The target is the addiction module antidote protein (HigA family) from an unclassified Duganella, or possibly one domain of it.

Target sequence: MPRHPGEILREEFLAPLGMKPYALSKALHVAPSHINGILTEKRAITADTALRLARCFGGDPQSWLNLQQAYDLKMAAKAA

Starting nanobody, numbered sequentially along the chain: QVQLQESGGGLVQPGGSLRLSCAASGDISRFMAMGWYRQAPGHQRELVAVKPNNGDPNYTESVKGRFTISRDNARKMVYLQMNSLKPEDTAVYYCNARIWVFSGGTGRTYDYWGQGTQVTVSS

Here is the predicted structure of the unmutated complex.
């Protein structure tokens, strides 16, 4: 199965940094429910969220959108 | 290529202070976070403090209020100010840097580690 960006955010970012979801929501200046939706893999990464993630952690915001697109494409192929 | 070198460890009495330094070499522009971990004999390495590139630092509960991480990007340094040291803080302290890399439609992080500096707190 392709990895949802929320899984990547949990396992590659939050867990290694000891960062809890609420702390991430504060760092991104977004509602905690927005973050929880992404981390539970129920909400997609938008351009706005990608920009906020890049501001917080560095890197290219396009990378987050590419992860989301790869996931969406594989899920659509699976449903066909 | 990134290399990390810790310094500032030593022997100190309980209640004392130490300041650890970590000098980074190479291209640090891609670091998503830098931090400090520690490992006591017979224990697994544990997070002490981490500073995301533009976020607030995060600390393990046992050091909150006593330790302060700071980062000087111009000098490629990260520091750990350790106050009110206790015998249970005795460990080898490792500097860490994390980089996030995209490849093949996925992302993963990689850690770079220093060789460690010993901190010993005993009366």
């Amino acid at each position: 199965m392709p990895r949802h960006p929320g899984e990547i955010l949990r396992e590659e970012f939050l867990a290694p940094l000891g960062m809890k979801p609420y702390a991430l929501s504060k760092a991104l200046h977004v509602a905690p429910s927005h973050i929880n939706g992404i981390l539970t893999e129920k909400r997609a990464i938008t351009a706005d969220t990608a920009l906020r993630l890049a501001r917080c952690f560095g890197g290219d915001p396009q990378s987050w959108l590419n992860l989301q697109q790869a996931y969406d494409l594989k899920m659509a192929a699976k449903a066909a | 290529q990134v290399q990390l070198q810790e310094s500032g460890g030593g022997l100190v009495q309980p209640g004392g202070s130490l300041r650890l330094s970590c000098a980074a070499s190479g291209d640090i522009s891609r670091f998503m976070a830098m931090g400090w971990y520690r490992q006591a004999p017979g224990h697994q390495r544990e997070l002490v403090a981490v500073k995301p590139n533009n976020g607030d630092p995060n600390y393990t509960e046992s050091v909150k209020g006593r330790f302060t991480i700071s980062r000087d990007n111009a000098r490629k340094m990260v520091y750990l100010q350790m106050n009110s040291l206790k015998p249970e803080d005795t460990a080898v302290y490792y500097c860490n840097a994390r980089i996030w890399v995209f490849s093949g439609g996925t992302g993963r992080t990689y850690d770079y580690w220093g060789q460690g500096t010993q901190v010993t707190v005993s009366s």

All structures and binding changes described here are computed predictions, and none has been measured.

## Mutant 1: N53S/G55L

Both swaps are in the nanobody's CDR2, where N53 rests against the target's F57 and G55 grazes its C56. Predicted affinity is essentially unchanged, so the starting design remains the template, the design on which the next mutant is built. L55 now lies against C56 and F57, but S53 hardly reaches F57, and the binder's M32 and A33 lose hydrophobic contacts. Gains and losses may cancel.

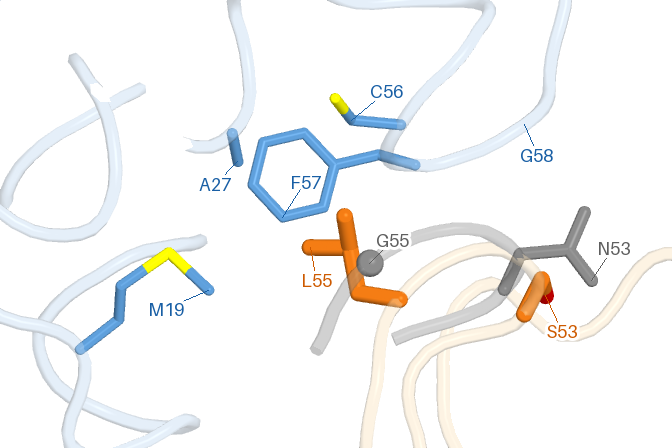
N53S/G55L near target C56 and F57, with old side chains in gray, new ones in orange and target residues in blue. The close-ups each come from a single predicted structure, whose polar contacts are dashed; the text counts only contacts that most of the models share.

## Mutant 2: N53M/N54R

Next to N53 and its contact with target F57, the binder's N54 hydrogen-bonds to the backbone of target R55 and C56. The mutant is predicted to bind about as tightly as the template, which stays. M53 only skims the surface, while R54 keeps both bonds. The bond to C56 joins two backbones, which may help it survive a change of side chain.

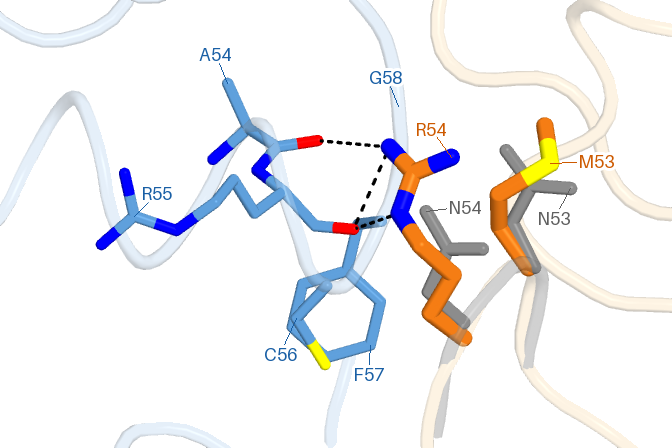
N53M/N54R beside target R55, C56 and F57.

## Mutant 3: G105T/R108T

In CDR3, G105 brushes the target's L67 and A70, and R108 has no lasting partner. Predicted affinity holds steady, and neither swap is kept. T105 settles against A70, while T108 remains unengaged. A small added contact at this spot seems to count for little.

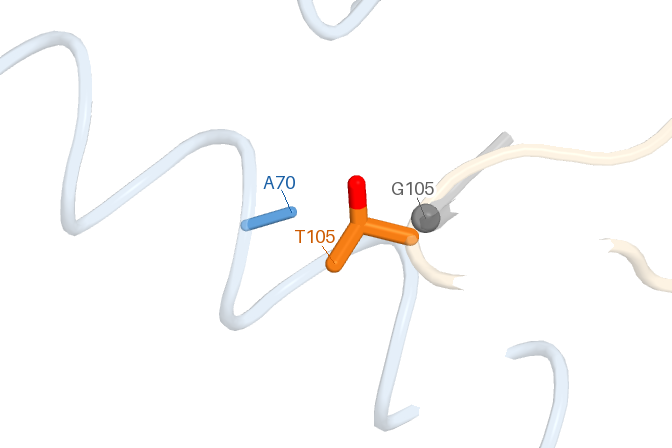
G105T with target A70.

## Mutant 4: N54S/T109V

The binder's N54 bonds to the backbone of target R55 and C56, while T109 in CDR3 touches and hydrogen-bonds to target E12. There is no clear change in predicted affinity, and the template stands. S54 still bonds to both partners. V109 touches E12 without the hydrogen bonds, a loss that this pair of swaps appears to tolerate.

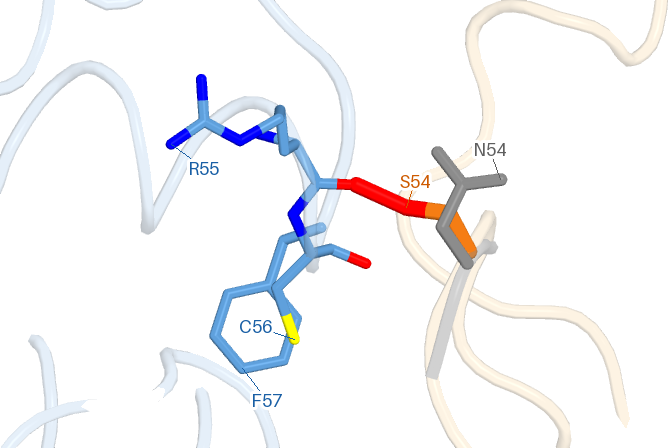
N54S beside target R55, C56 and F57.

## Mutant 5: M32I/F102V

M32 in CDR1 lies against the target's hydrophobic F13, L17 and F57, and F102 in CDR3 against its S63 and L67. Predicted affinity increases greatly, and this mutant becomes the template.

I32 keeps F13 and F57, and V102 keeps both of its position's partners. Two hydrogen bonds appear elsewhere, from binder N53 to the backbone of target F57 and from the backbone of binder G107 to target R3, while binder Y37 loses one to target P16. The compact, branched side chains may let the loops seat better, though neither swap can be credited alone.

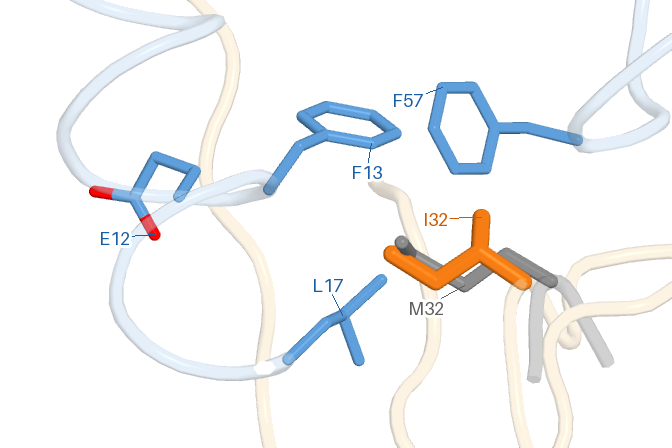
M32I among target F13, L17 and F57.

## Mutant 6: G107L/T109I

In CDR3, the backbone of G107 bonds to target R3, and T109 is hydrogen-bonded to target E12. This mutant is predicted to bind more weakly and is set aside. L107 touches the target's I8 and E12, and I109 touches E12, but the hydrogen bonds from both positions are gone. Nonpolar contact is probably a poor substitute beside these charged residues.

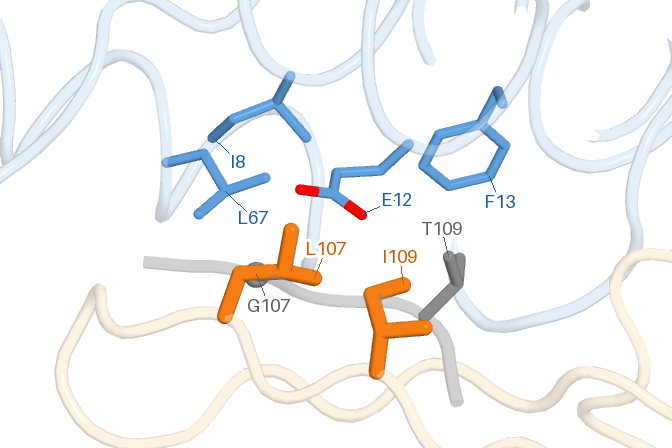
G107L/T109I near target I8 and E12.

## Mutant 7: R98I/R108E

CDR3's R98 leans on target P16, and R108 lies just within reach of target R3 and E12. Predicted affinity decreases, so the template is retained. I98 makes only glancing contact with P16 and L17, E108 stays marginal, and binder A33 loses target L17. Isoleucine may be too short to replace arginine, although the pair also removes two positive charges and adds a negative one near E12.

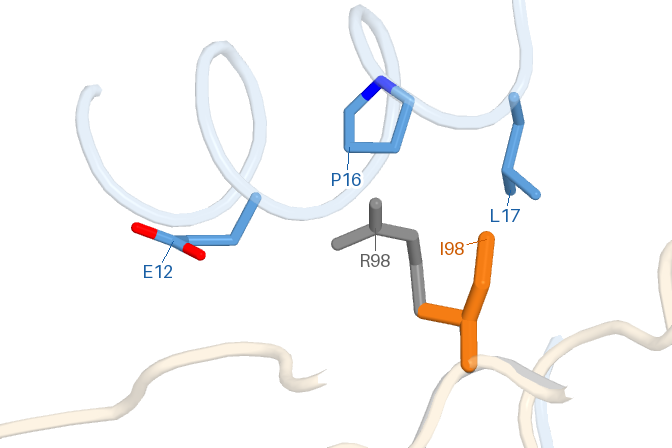
R98I near target E12, P16 and L17.

## Mutant 8: G55A

This lone swap adds a methyl group to CDR2, where G55 only grazes target C56. The result is predicted to bind much more tightly and takes over as the template.

A55 lightly touches the target's M19, A27 and C56, and binder T109 gains contact with target F13. Such small changes hardly explain the gain. Alanine restricts the backbone more than glycine and may steady the loop. Leucine brought no gain in mutant 1, so small size may matter too, although that mutant also carried N53S.

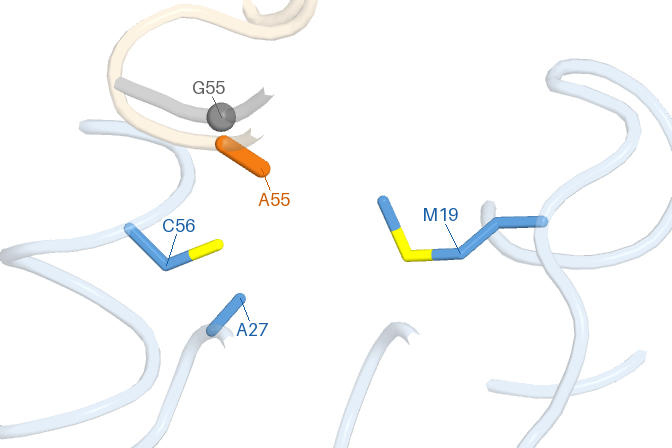
G55A near target M19, A27 and C56.

## Mutant 9: P52V/W100S

P52 in CDR2 contacts target M19 and F57, while W100 in CDR3 spreads across target I8, F13, W64 and L67. Predicted affinity decreases sharply, and the mutant is dropped. No reliable bound arrangement emerges, so new contacts cannot be described. Serine presumably cannot cover the hydrophobic patch as tryptophan does, and losing proline may also reshape CDR2.

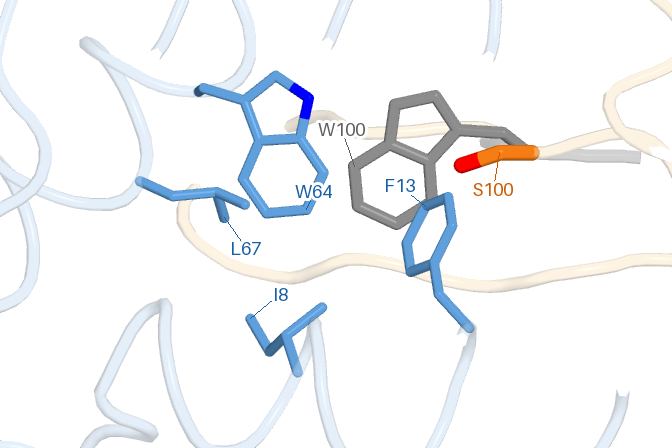
W100S with target I8, F13, W64 and L67.

## Mutant 10: V50L/G107W

CDR2's V50 touches target L17, and CDR3's G107 bonds through its backbone to target R3. The mutant is predicted to bind far more weakly, leaving the template in place. L50 still touches L17, and W107 reaches the target's R3, I8, E12 and L67. However, the backbone bond to R3 is lost, as is binder N53's bond to target F57. Added bulk may be pushing the loops out of position.

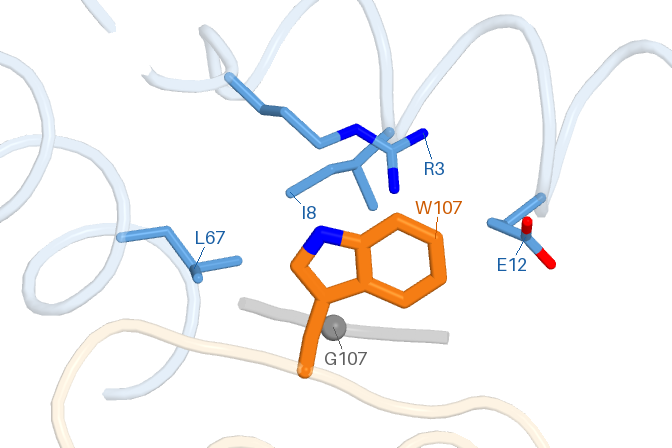
G107W among target R3, I8, E12 and L67.

## Mutant 11: T109V

The binder's T109 hydrogen-bonds to the side chain and backbone of target E12 and touches target F13. Valine has nearly the same shape, with a methyl in place of the hydroxyl. Predicted affinity decreases steeply, and threonine stays.

V109 touches E12 without bonding to it, and binder G107 loses its bond to target R3. The hydroxyl likely anchors this stretch of CDR3. Mutant 4 tolerated the same swap, but alongside N54S and on a template that had no G107 bond to lose.

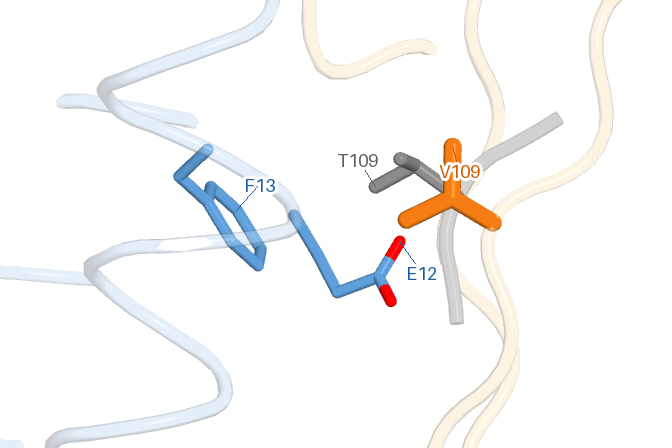
T109V beside target E12 and F13.

## Mutant 12: I32T/V50I

I32 in CDR1 sits against target F13 and F57, and V50 in CDR2 against target L17. Much weaker binding is predicted, and both swaps are discarded. The new residues keep the same partners, but binder A33 loses L17 and binder N53 loses its bond to F57. A hydroxyl between aromatic rings may be costly, or the larger I50 may crowd its neighbors.

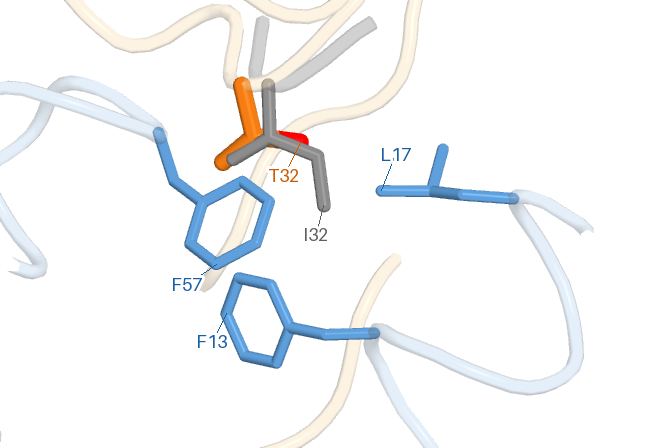
I32T with target F13, L17 and F57.

## Mutant 13: I32E/N53S

The binder's I32 contacts target F13 and F57, and its N53 both touches F57 and bonds to that residue's backbone. Here predicted affinity decreases by a wide margin, so the template is unchanged. E32 lies among the target's F13, L17 and F57 and gains a backbone bond to F57, while S53 bonds to target C56. Burying a charge among nonpolar residues is the likelier cost, since N53S was tolerated in mutant 1.

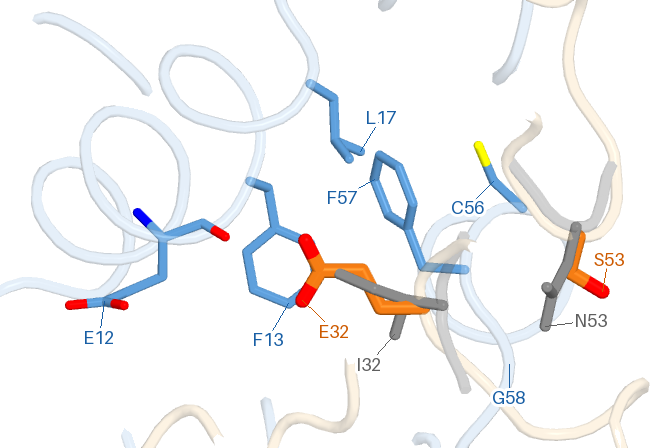
I32E/N53S near target F13, L17, C56 and F57.

## Mutant 14: N54R/T106G

CDR2's N54 bonds to the backbone of target R55 and C56, while CDR3's T106 skims target R3, I8 and L67. The pair is predicted to bind more weakly and is not carried forward. R54 keeps the C56 bond, but loses the other and brings its positive charge close to R55. Repulsion may contribute, yet N54R was tolerated in mutant 2, where the R55 bond survived. Extra flexibility from G106 could also be responsible.

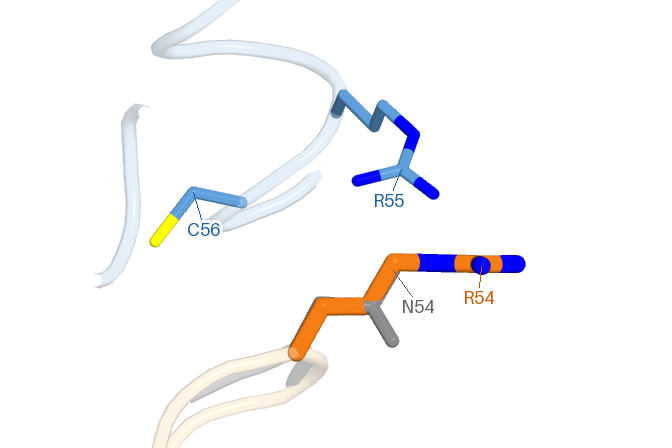
N54R beside target R55 and C56.

## Mutant 15: G107E

The binder's G107, whose backbone bonds to target R3, is now replaced on its own. A large decrease in predicted affinity follows, and glycine stays. E107 forms a salt bridge with R3 and touches target I8 and L67, but the backbone bond disappears. Leucine and tryptophan lost that bond too, suggesting that the loop needs glycine's small size or backbone freedom here.

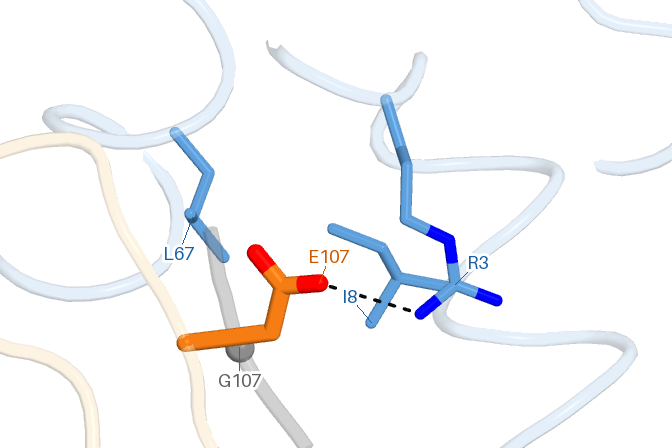
G107E with target R3, I8 and L67.

## Mutant 16: N58I/W100F

N58 in CDR2 hydrogen-bonds to the backbone of target L17 and G18, and W100 in CDR3 covers target I8, F13, W64 and L67. Predicted affinity increases, making this the new template.

I58 trades the hydrogen bonds for contact with L17, G18 and M19, and the binder's framework residue L47 joins in against L17. F100 keeps all of tryptophan's partners except L67. Fuller hydrophobic cover around L17 is a plausible cause, though the two swaps' contributions cannot be separated.

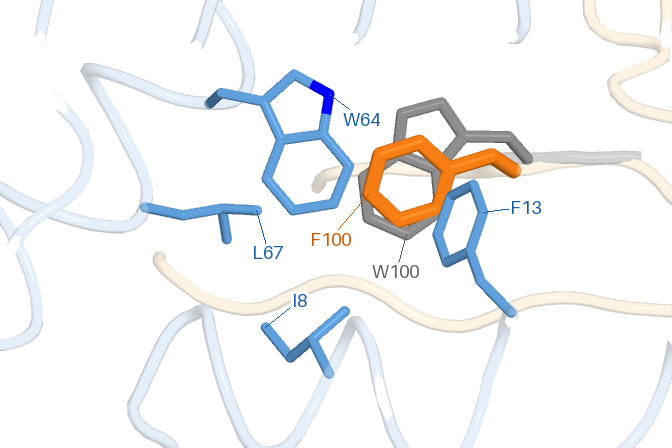
W100F with target I8, F13, W64 and L67.

## Mutant 17: T109V

On the updated template, the binder's T109 still hydrogen-bonds to target E12. With valine there, the nanobody is predicted to bind much more weakly, so threonine is kept. As in mutant 11, the bonds to E12 vanish along with binder G107's bond to target R3. The repeat supports the idea that these neighboring polar contacts work together.

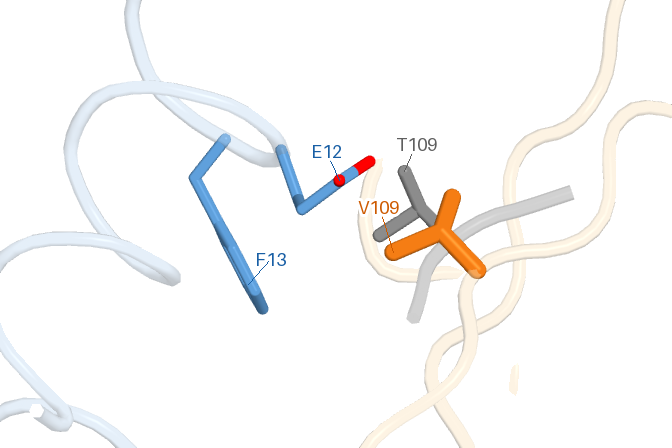
T109V next to target E12 and F13.

## Mutant 18: N53Q/F100W

The binder's N53 touches target F57 and bonds to its backbone, while F100 contacts target I8, F13 and W64. Predicted affinity decreases, and the template is kept. W100 regains target L67, but Q53 touches F57 without the hydrogen bond. Glutamine may be too long for that bond, or phenylalanine may simply fit better at position 100.

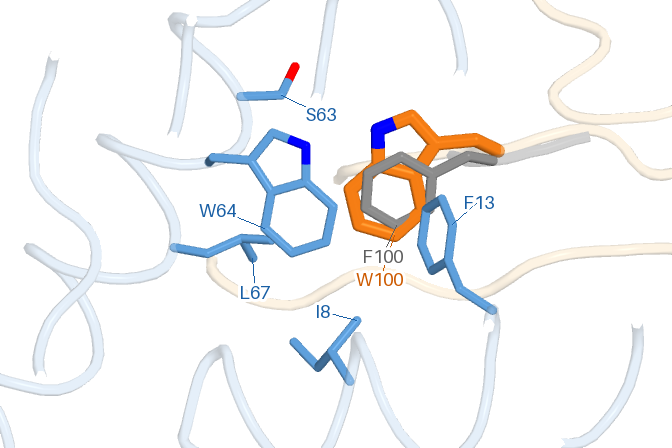
F100W among target I8, F13, W64 and L67.

## What the target wants

The best design overall is mutant 16, which carries M32I/G55A/N58I/W100F/F102V and is predicted to bind much more tightly than the starting nanobody, with a confidently modelled interface.

Final sequence: QVQLQESGGGLVQPGGSLRLSCAASGDISRFIAMGWYRQAPGHQRELVAVKPNNADPIYTESVKGRFTISRDNARKMVYLQMNSLKPEDTAVYYCNARIFVVSGGTGRTYDYWGQGTQVTVSS

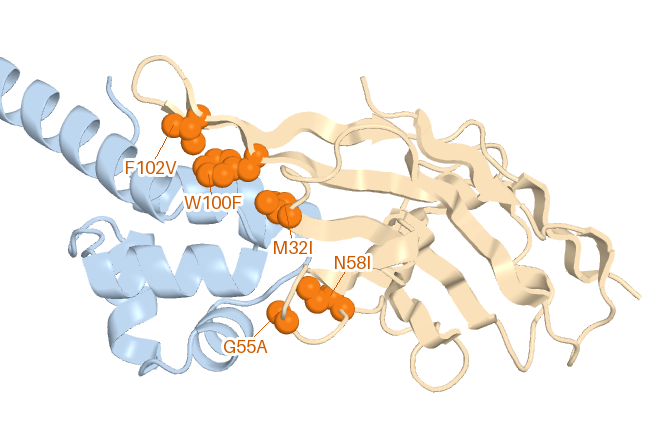
The final complex, with the target in pale blue, the binder in pale orange and side chains that differ from the start as orange spheres.

The predictions favor close-fitting nonpolar side chains over the target's hydrophobic face. On the binder, that means isoleucine at 32 against F13 and F57, an aromatic ring at 100 against I8, F13 and W64, and valine at 102 beside L67. The binder's A33, L47, V50 and I58 gather around target L17, with P52 against M19 and F57. Most of these preferences come from paired swaps and are therefore tentative.

Around this core, the predictions favor N53 and N54 bonding to the target's backbone from R55 to F57, and R98 reaching target P16. The firmest evidence comes from single swaps, which support alanine at binder position 55, glycine at 107 beside target R3, and threonine at 109 bonding to target E12.

The models argue against polar or charged residues at 32, a small polar residue at 100, larger side chains at 107, and losing the hydroxyl at 109. New contacts, even a salt bridge, do not raise predicted affinity in the mutants that give up the hydrogen bonds to target R3 or E12.